User: The target is an LSM domain-containing protein from Brassica, possibly a single domain of it: MSTGEKFELGVALKGKRMCVTTNKGSSYQGILEQITDCACHGASLLLRDGTMQYFLAFSDIKEMKEEVELEETLLDVDTEIDQ

My starting design is a 94-residue minibinder: SELDRVAARKGYSGHQRANLRAIVDFLREAGSDVATIVVKRDKKTGDVDFIVEAGGMSLQLINDALSTDEKIDLAITAARLERVKNVTIRYINN

Predicted structure:
Amino acid sequence: MSTGEKFELGVALKGKRMCVTTNKGSSYQGILEQITDCACHGASLLLRDGTMQYFLAFSDIKEMKEEVELEETLLDVDTEIDQ
Amino acid sequence: SELDRVAARKGYSGHQRANLRAIVDFLREAGSDVATIVVKRDKKTGDVDFIVEAGGMSLQLINDALSTDEKIDLAITAARLERVKNVTIRYINN
Repeated sequence: MSTGEKFELGVALKGKRMCVTTNKGSSYQGILEQITDCACHGASLLLRDGTMQYFLAFSDIKEMKEEVELEETLLDVDTEIDQ
Repeated sequence: SELDRVAARKGYSGHQRANLRAIVDFLREAGSDVATIVVKRDKKTGDVDFIVEAGGMSLQLINDALSTDEKIDLAITAARLERVKNVTIRYINN
């Protein structure tokens, strides 16, 4: 993702729960609490997950997206094959 | 602000100042006289996790553009700014 795309998504998703994947393949989840603005050197995200805070540099971020809680549903799929 | 004056005196880049601010804000929220800097190296990958612990909370810096020594310096500077009384540095190899 470009720096501009990260900024736009960060602004849109501030206060939402996010999942952020780094270039090294690690994933971090939490509420997007803050975006720091450093035009010359890129920006960073602050994610909060309970007692943990993650301060992630945009340069380390491969992908970021909203983490949507799935509805609890009972999916009943019956496949019957009779001979 | 005192953070800005200290950062200017130390010649911190904008990248360093952003991380310094994040640590200062974290330590202020924790309100603890004690902080622990945890440097955790994964023996298999060589990856280093940099974590500041205080008041039962943790802040992890995910930033490959800063070296571990730079992150330690920022955390100690933040601890001094917030008048933390004791800082311990723990190195963990896993």

Where does it sit on the target?

Reply: The binder's third strand, S58 to I62, pairs backbone to backbone with the target's T51 to A57. Its second helix lies against the target's H41 and F55, and binder residues E29, D47 and D64 form salt bridges, the first with the target's R48 and the others with its K24. All structures and binding effects here are computed, with no experimental test behind them.

User: What does A65K do to the binder?

Reply: It is predicted to diminish binding sharply, so the starting design stays. Neither alanine nor lysine keeps steady contact with the target from this loop, yet the binder adopts a different pose. The contacts don't explain why.

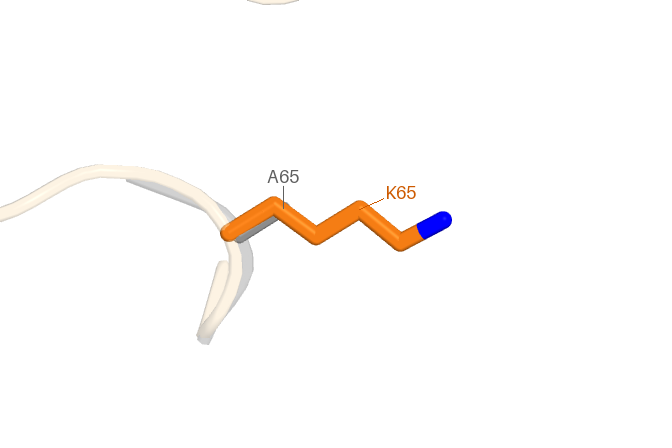
A65K, with the old binder laid onto the new pose; close-ups show the old side chain in gray, the new in orange and target residues in blue, though none is near enough here. In every panel, a dashed line is a polar contact in that particular model; the text counts only contacts that most of the models share.

User: What about L59F, on the pairing strand?

Reply: Predicted affinity is about the same, and leucine stays. Leucine rests against the target's Q53, while phenylalanine also reaches its F55. There seems to be room for a larger hydrophobic group, but no clear reward for supplying one.

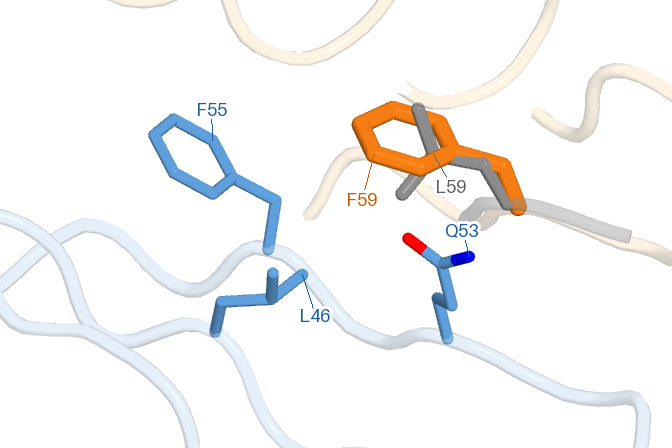
L59F beside the target's L46, Q53 and F55.

User: And S58Y, next door?

Reply: This candidate scores far below the starting design and is dropped. Serine lies against the target's M52 and makes backbone hydrogen bonds with its T51 and Q53. Tyrosine holds no steady contact, the pose shifts, and the binder's E29 loses its hydrogen bond to Q53. The bulky ring probably doesn't fit at this end of the paired strands.

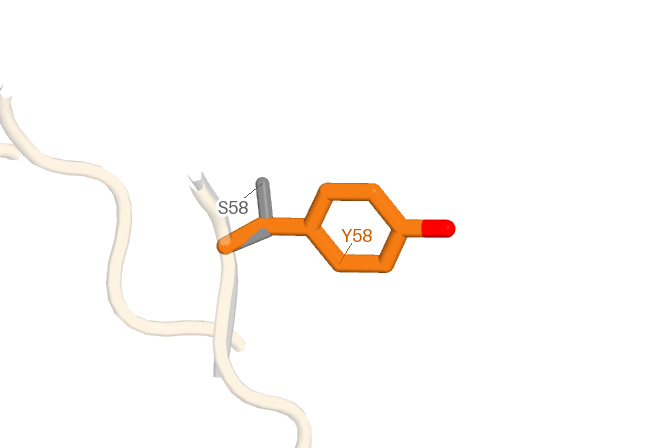
S58Y, with the old binder laid onto the new pose and no target residue near enough to draw.

User: How does Q60K fare?

Reply: It is predicted to boost binding, making this the best design so far. Lysine keeps glutamine's backbone hydrogen bonds with the target's Q53 and F55 and its contact with Y54. It also lies against the target's Y28 and hydrogen bonds to it. The gain plausibly comes from a long carbon chain that suits aromatic rings, tipped with an amine that can donate to a tyrosine hydroxyl.

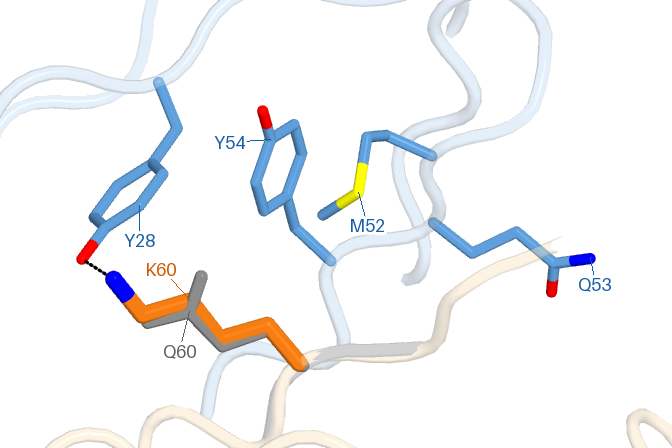
Q60K with the target's Y28, M52, Q53 and Y54.

User: What happens when I89V is added to that?

Reply: Predicted affinity is higher, so it is carried forward with Q60K. This position on the binder's fourth strand has no steady target contact with either residue. Trimming a carbon may suit the binder's own fold, but the interface offers no explanation.

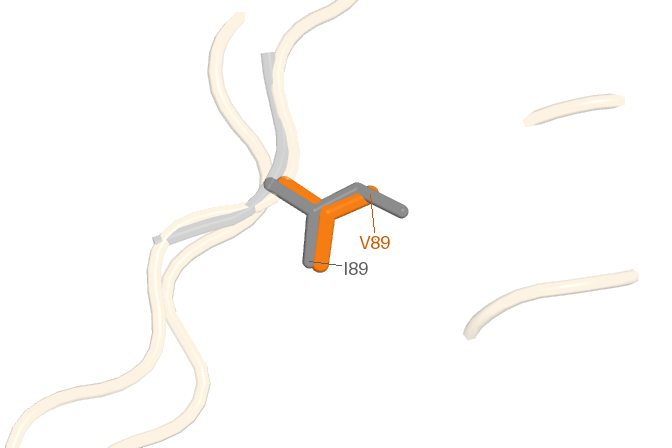
I89V, with no target residue close enough to show.

User: What about I62M?

Reply: The candidate is expected to be a much weaker binder, so isoleucine stays. Methionine keeps the backbone bonds to the target's F55 and A57 and still meets its Y28, Y54 and L56, but no longer its D60. The binder's K60 also stops resting on Y28, while its D47 gains contact with the target's K24. Isoleucine's stiff, branched shape may organize this patch better than flexible methionine does.

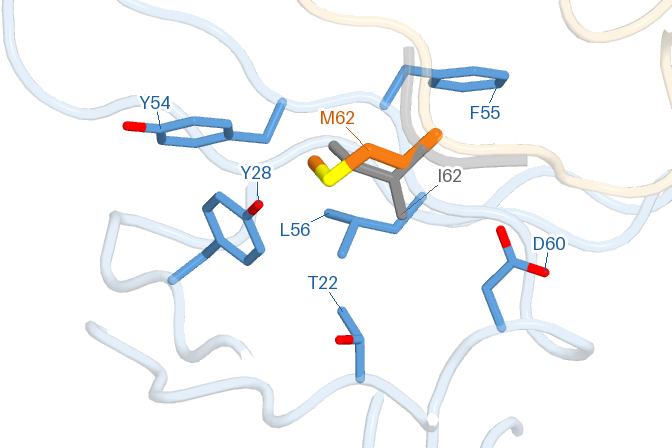
I62M among the target's T22, Y28, Y54, F55, L56 and D60.

User: And R17Q, in the second helix?

Reply: It scores level with the best design so far and isn't kept. Arginine only grazes the target's C40 and H41, and glutamine makes no lasting contact. Although the binder's L61 loses touch with the target's F55, the arginine itself seems to contribute little.

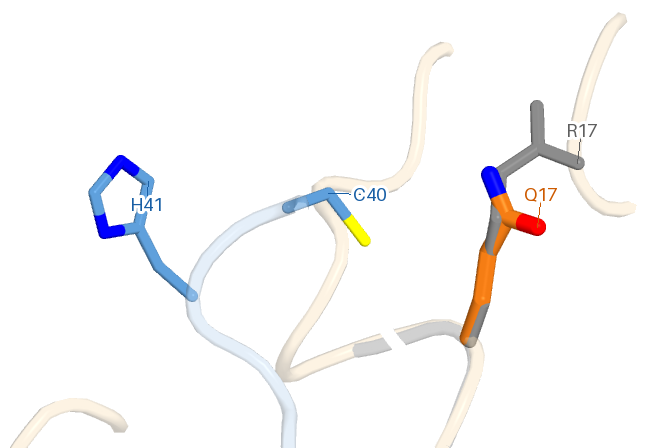
R17Q near the target's C40 and H41.

User: What does L59S do?

Reply: Predicted affinity is much lower, so leucine remains. Serine still touches the target's Q53 and adds a hydrogen bond to it. The binder's F26 now meets Q53 too, but its E29 loses a hydrogen bond there. Exchanging one polar contact for another probably can't repay the loss of leucine's hydrophobic bulk.

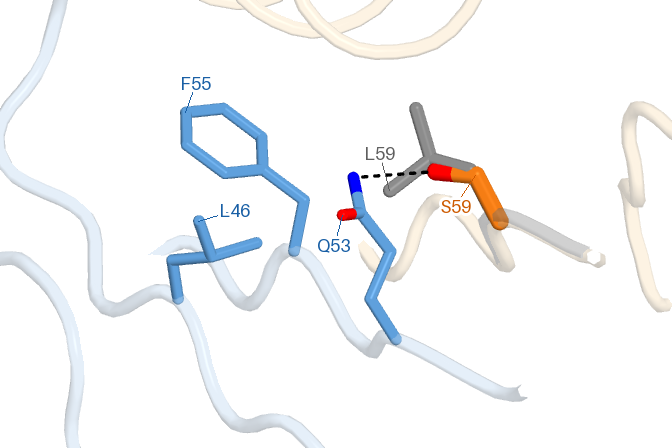
L59S with the target's L46, Q53 and F55.

User: How about A22M?

Reply: It scores below the best design so far and is set aside. From the second helix, alanine sits against the target's F55, and methionine extends to its L46 as well. However, the binder's A18 comes off F55 and its E29 loses the hydrogen bond to the target's Q53, suggesting that the longer side chain nudges the helix out of place.

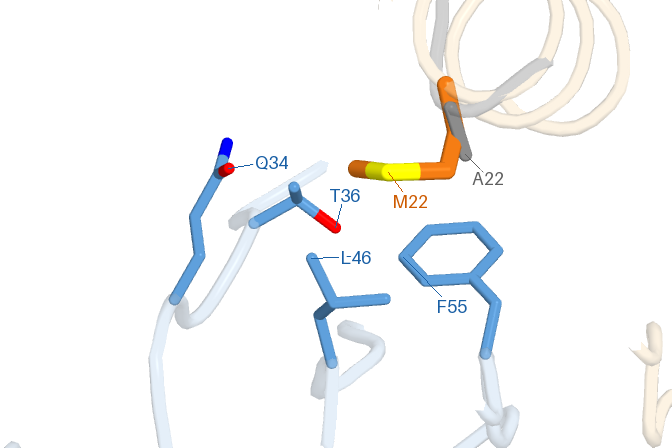
A22M facing the target's Q34, T36, L46 and F55.

User: Back on the third strand, what about L61F?

Reply: This mutation is predicted to diminish binding greatly and isn't kept. Both residues contact the target's F55, but with phenylalanine the binder's A18 leaves that ring, and its N63 loses a backbone hydrogen bond to the target's D60. An added ring may crowd the space around F55.

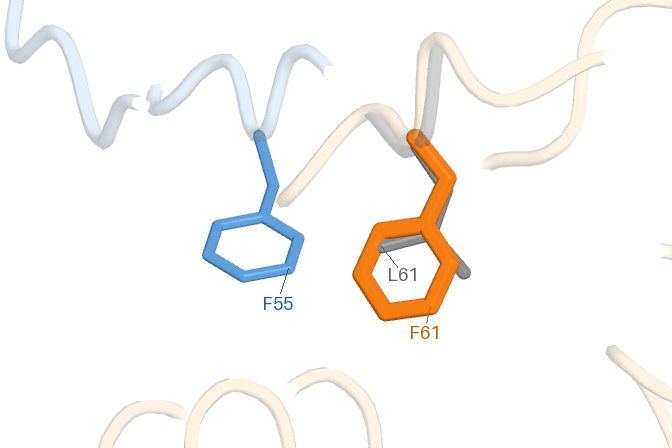
L61F beside the target's F55.

User: And L61K at the same position?

Reply: It scores far below the best design so far, so leucine stays. Leucine lies on the target's F55, whereas the lysine candidate can't be placed reliably, leaving its contacts unknown. A charge is probably costly against that hydrophobic ring.

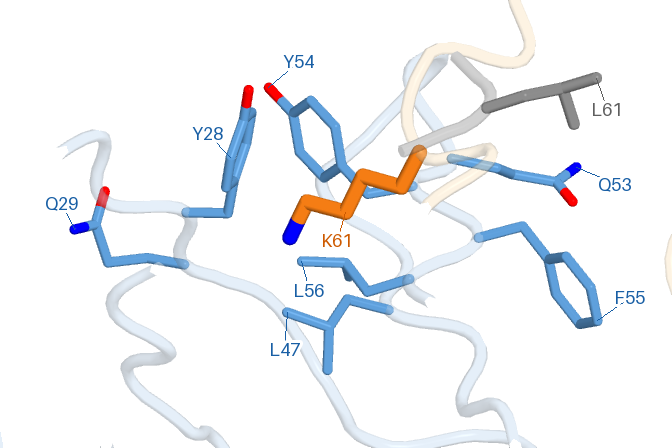
L61K laid onto the earlier design's pose, with target residues including Y28, Y54, F55 and L56.

User: What does N63A do?

Reply: The candidate is expected to be a weaker binder and is dropped. In the loop after the third strand, asparagine rests on the target's A57 and makes a backbone hydrogen bond to its D60. Alanine only brushes both, so asparagine's side chain may help seat the loop.

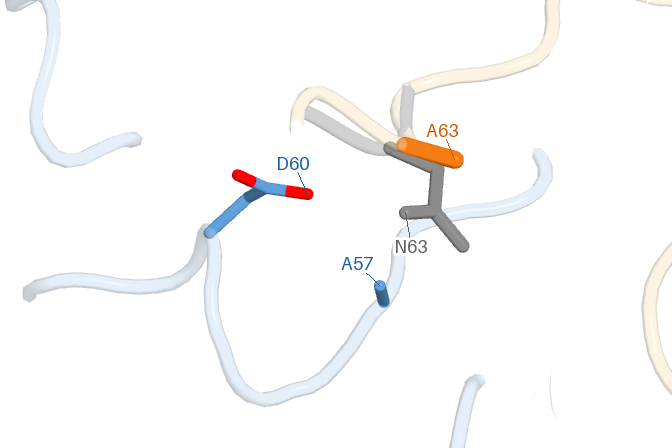
N63A with the target's A57 and D60.

User: How does A18K turn out?

Reply: Predicted affinity is lower, and alanine is retained. On the second helix, alanine tucks against the target's H41, G42 and F55. Lysine instead reaches the target's T36 and C38 and hydrogen bonds to the backbone of its D37 and G42, while the binder's N63 loses its bond to the target's D60. The new contacts apparently don't make up for a small residue's close fit.

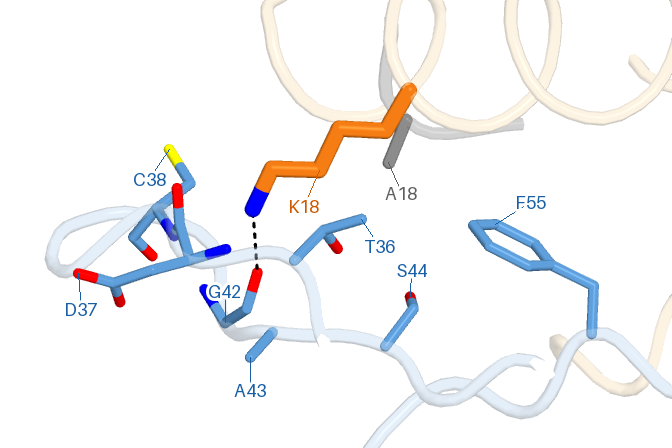
A18K with target residues including T36, D37, C38, G42 and F55.

User: What about I76R, in the third helix?

Reply: This candidate is expected to be a stronger binder, so I76R joins Q60K and I89V in the best design so far. Neither isoleucine nor arginine steadily touches the target, so the contacts leave the gain unexplained. An effect on the binder's own structure is possible.

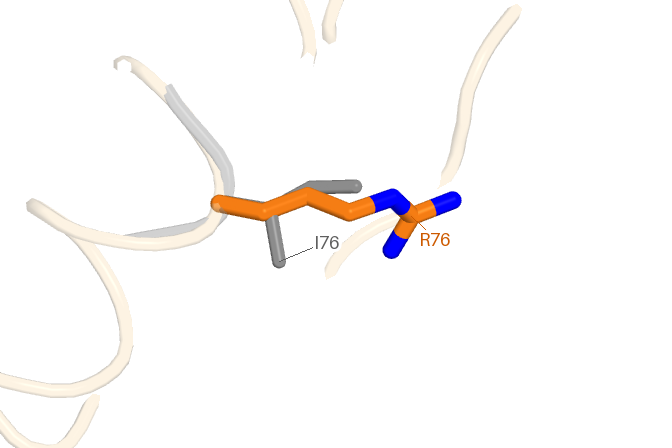
I76R, with no target residue within drawing range.

User: And S58P?

Reply: Predicted affinity is essentially unchanged, and serine stays. Proline keeps the contact with the target's M52 and the backbone bond with its Q53. It rests against the target's T51 instead of hydrogen bonding to it, consistent with proline having no backbone NH. Unlike tyrosine, this compact residue seems to fit the end of the strand.

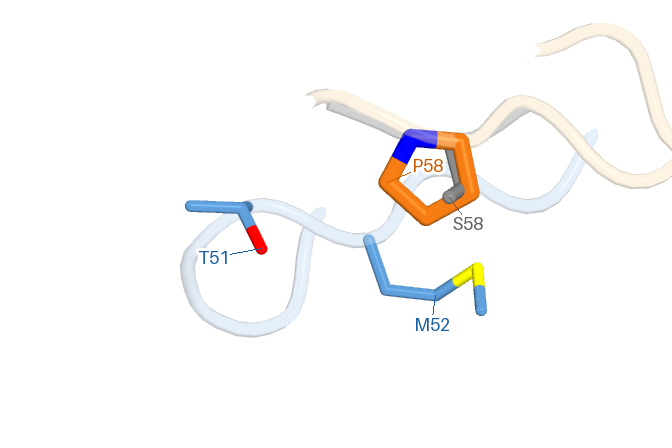
S58P next to the target's T51 and M52.

User: What does L59H do?

Reply: It is predicted to diminish binding and isn't adopted. Where leucine leans on the target's Q53, histidine hydrogen bonds to it and touches the target's F55, while the binder's A18 loses contact with that ring. Given the phenylalanine and serine results, hydrophobic bulk appears to matter more here than a hydrogen bond.

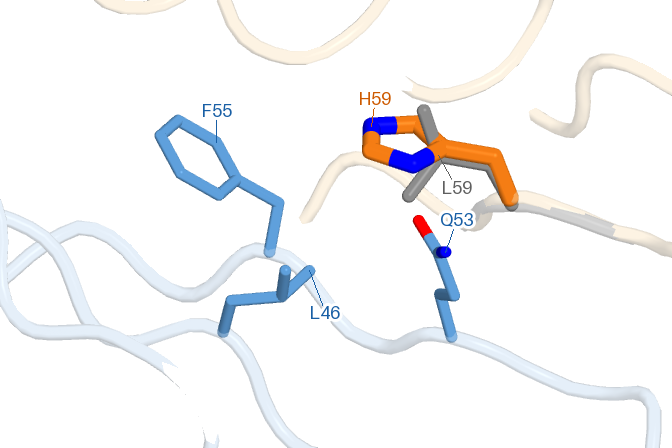
L59H alongside the target's L46, Q53 and F55.

User: How about H15N?

Reply: It scores about the same as the best design so far, so histidine stays. From the second helix, histidine lies against the target's H41 and G42 and hydrogen bonds to the H41 backbone. Asparagine merely skims that loop, but the binder's A18 and D64 gain contact with the target's G42 and K24, respectively, which may compensate.

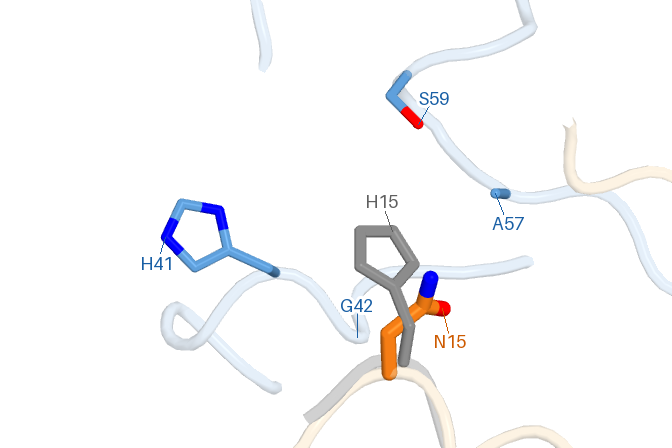
H15N with the target's H41, G42, A57 and S59.

User: Which design comes out best overall?

Reply: The one carrying Q60K, I76R and I89V, whose predicted affinity is far higher than the starting design's: SELDRVAARKGYSGHQRANLRAIVDFLREAGSDVATIVVKRDKKTGDVDFIVEAGGMSLKLINDALSTDEKIDLARTAARLERVKNVTVRYINN

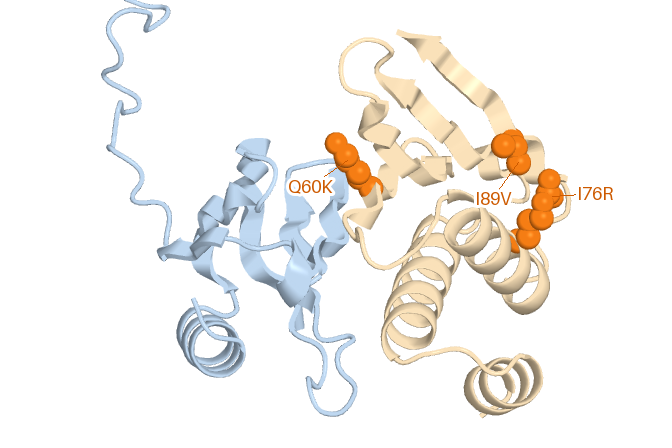
The whole final complex, with the target in pale blue, the binder in pale orange and the side chains changed by Q60K, I76R and I89V as orange spheres.

User: So what does this target want from a binder?

Reply: The predictions favor a binder strand, positions 58 to 62, paired with the target's backbone from T51 to A57. Along it they prefer a compact residue at 58, a hydrophobic one at 59, lysine at 60 to reach the target's Y28, leucine at 61 against its F55, and isoleucine at 62 against its Y28, Y54 and L56. Asparagine is preferred to alanine at 63.

On the binder's second helix, they favor small alanines at 18 and 22, close to the target's F55, while 15 and 17 tolerate the changes tried. The salt bridges to the target's K24 and R48 persist, though no mutation tests them directly. Away from the interface, the binder's R76 and V89 are favored and K65 is disfavored, for reasons the contacts don't reveal.

The predictions argue against a bulky ring at binder position 58, polar residues at 59, a ring or positive charge at 61, methionine at 62, and long side chains at 18 or 22, even when such changes add contacts of their own.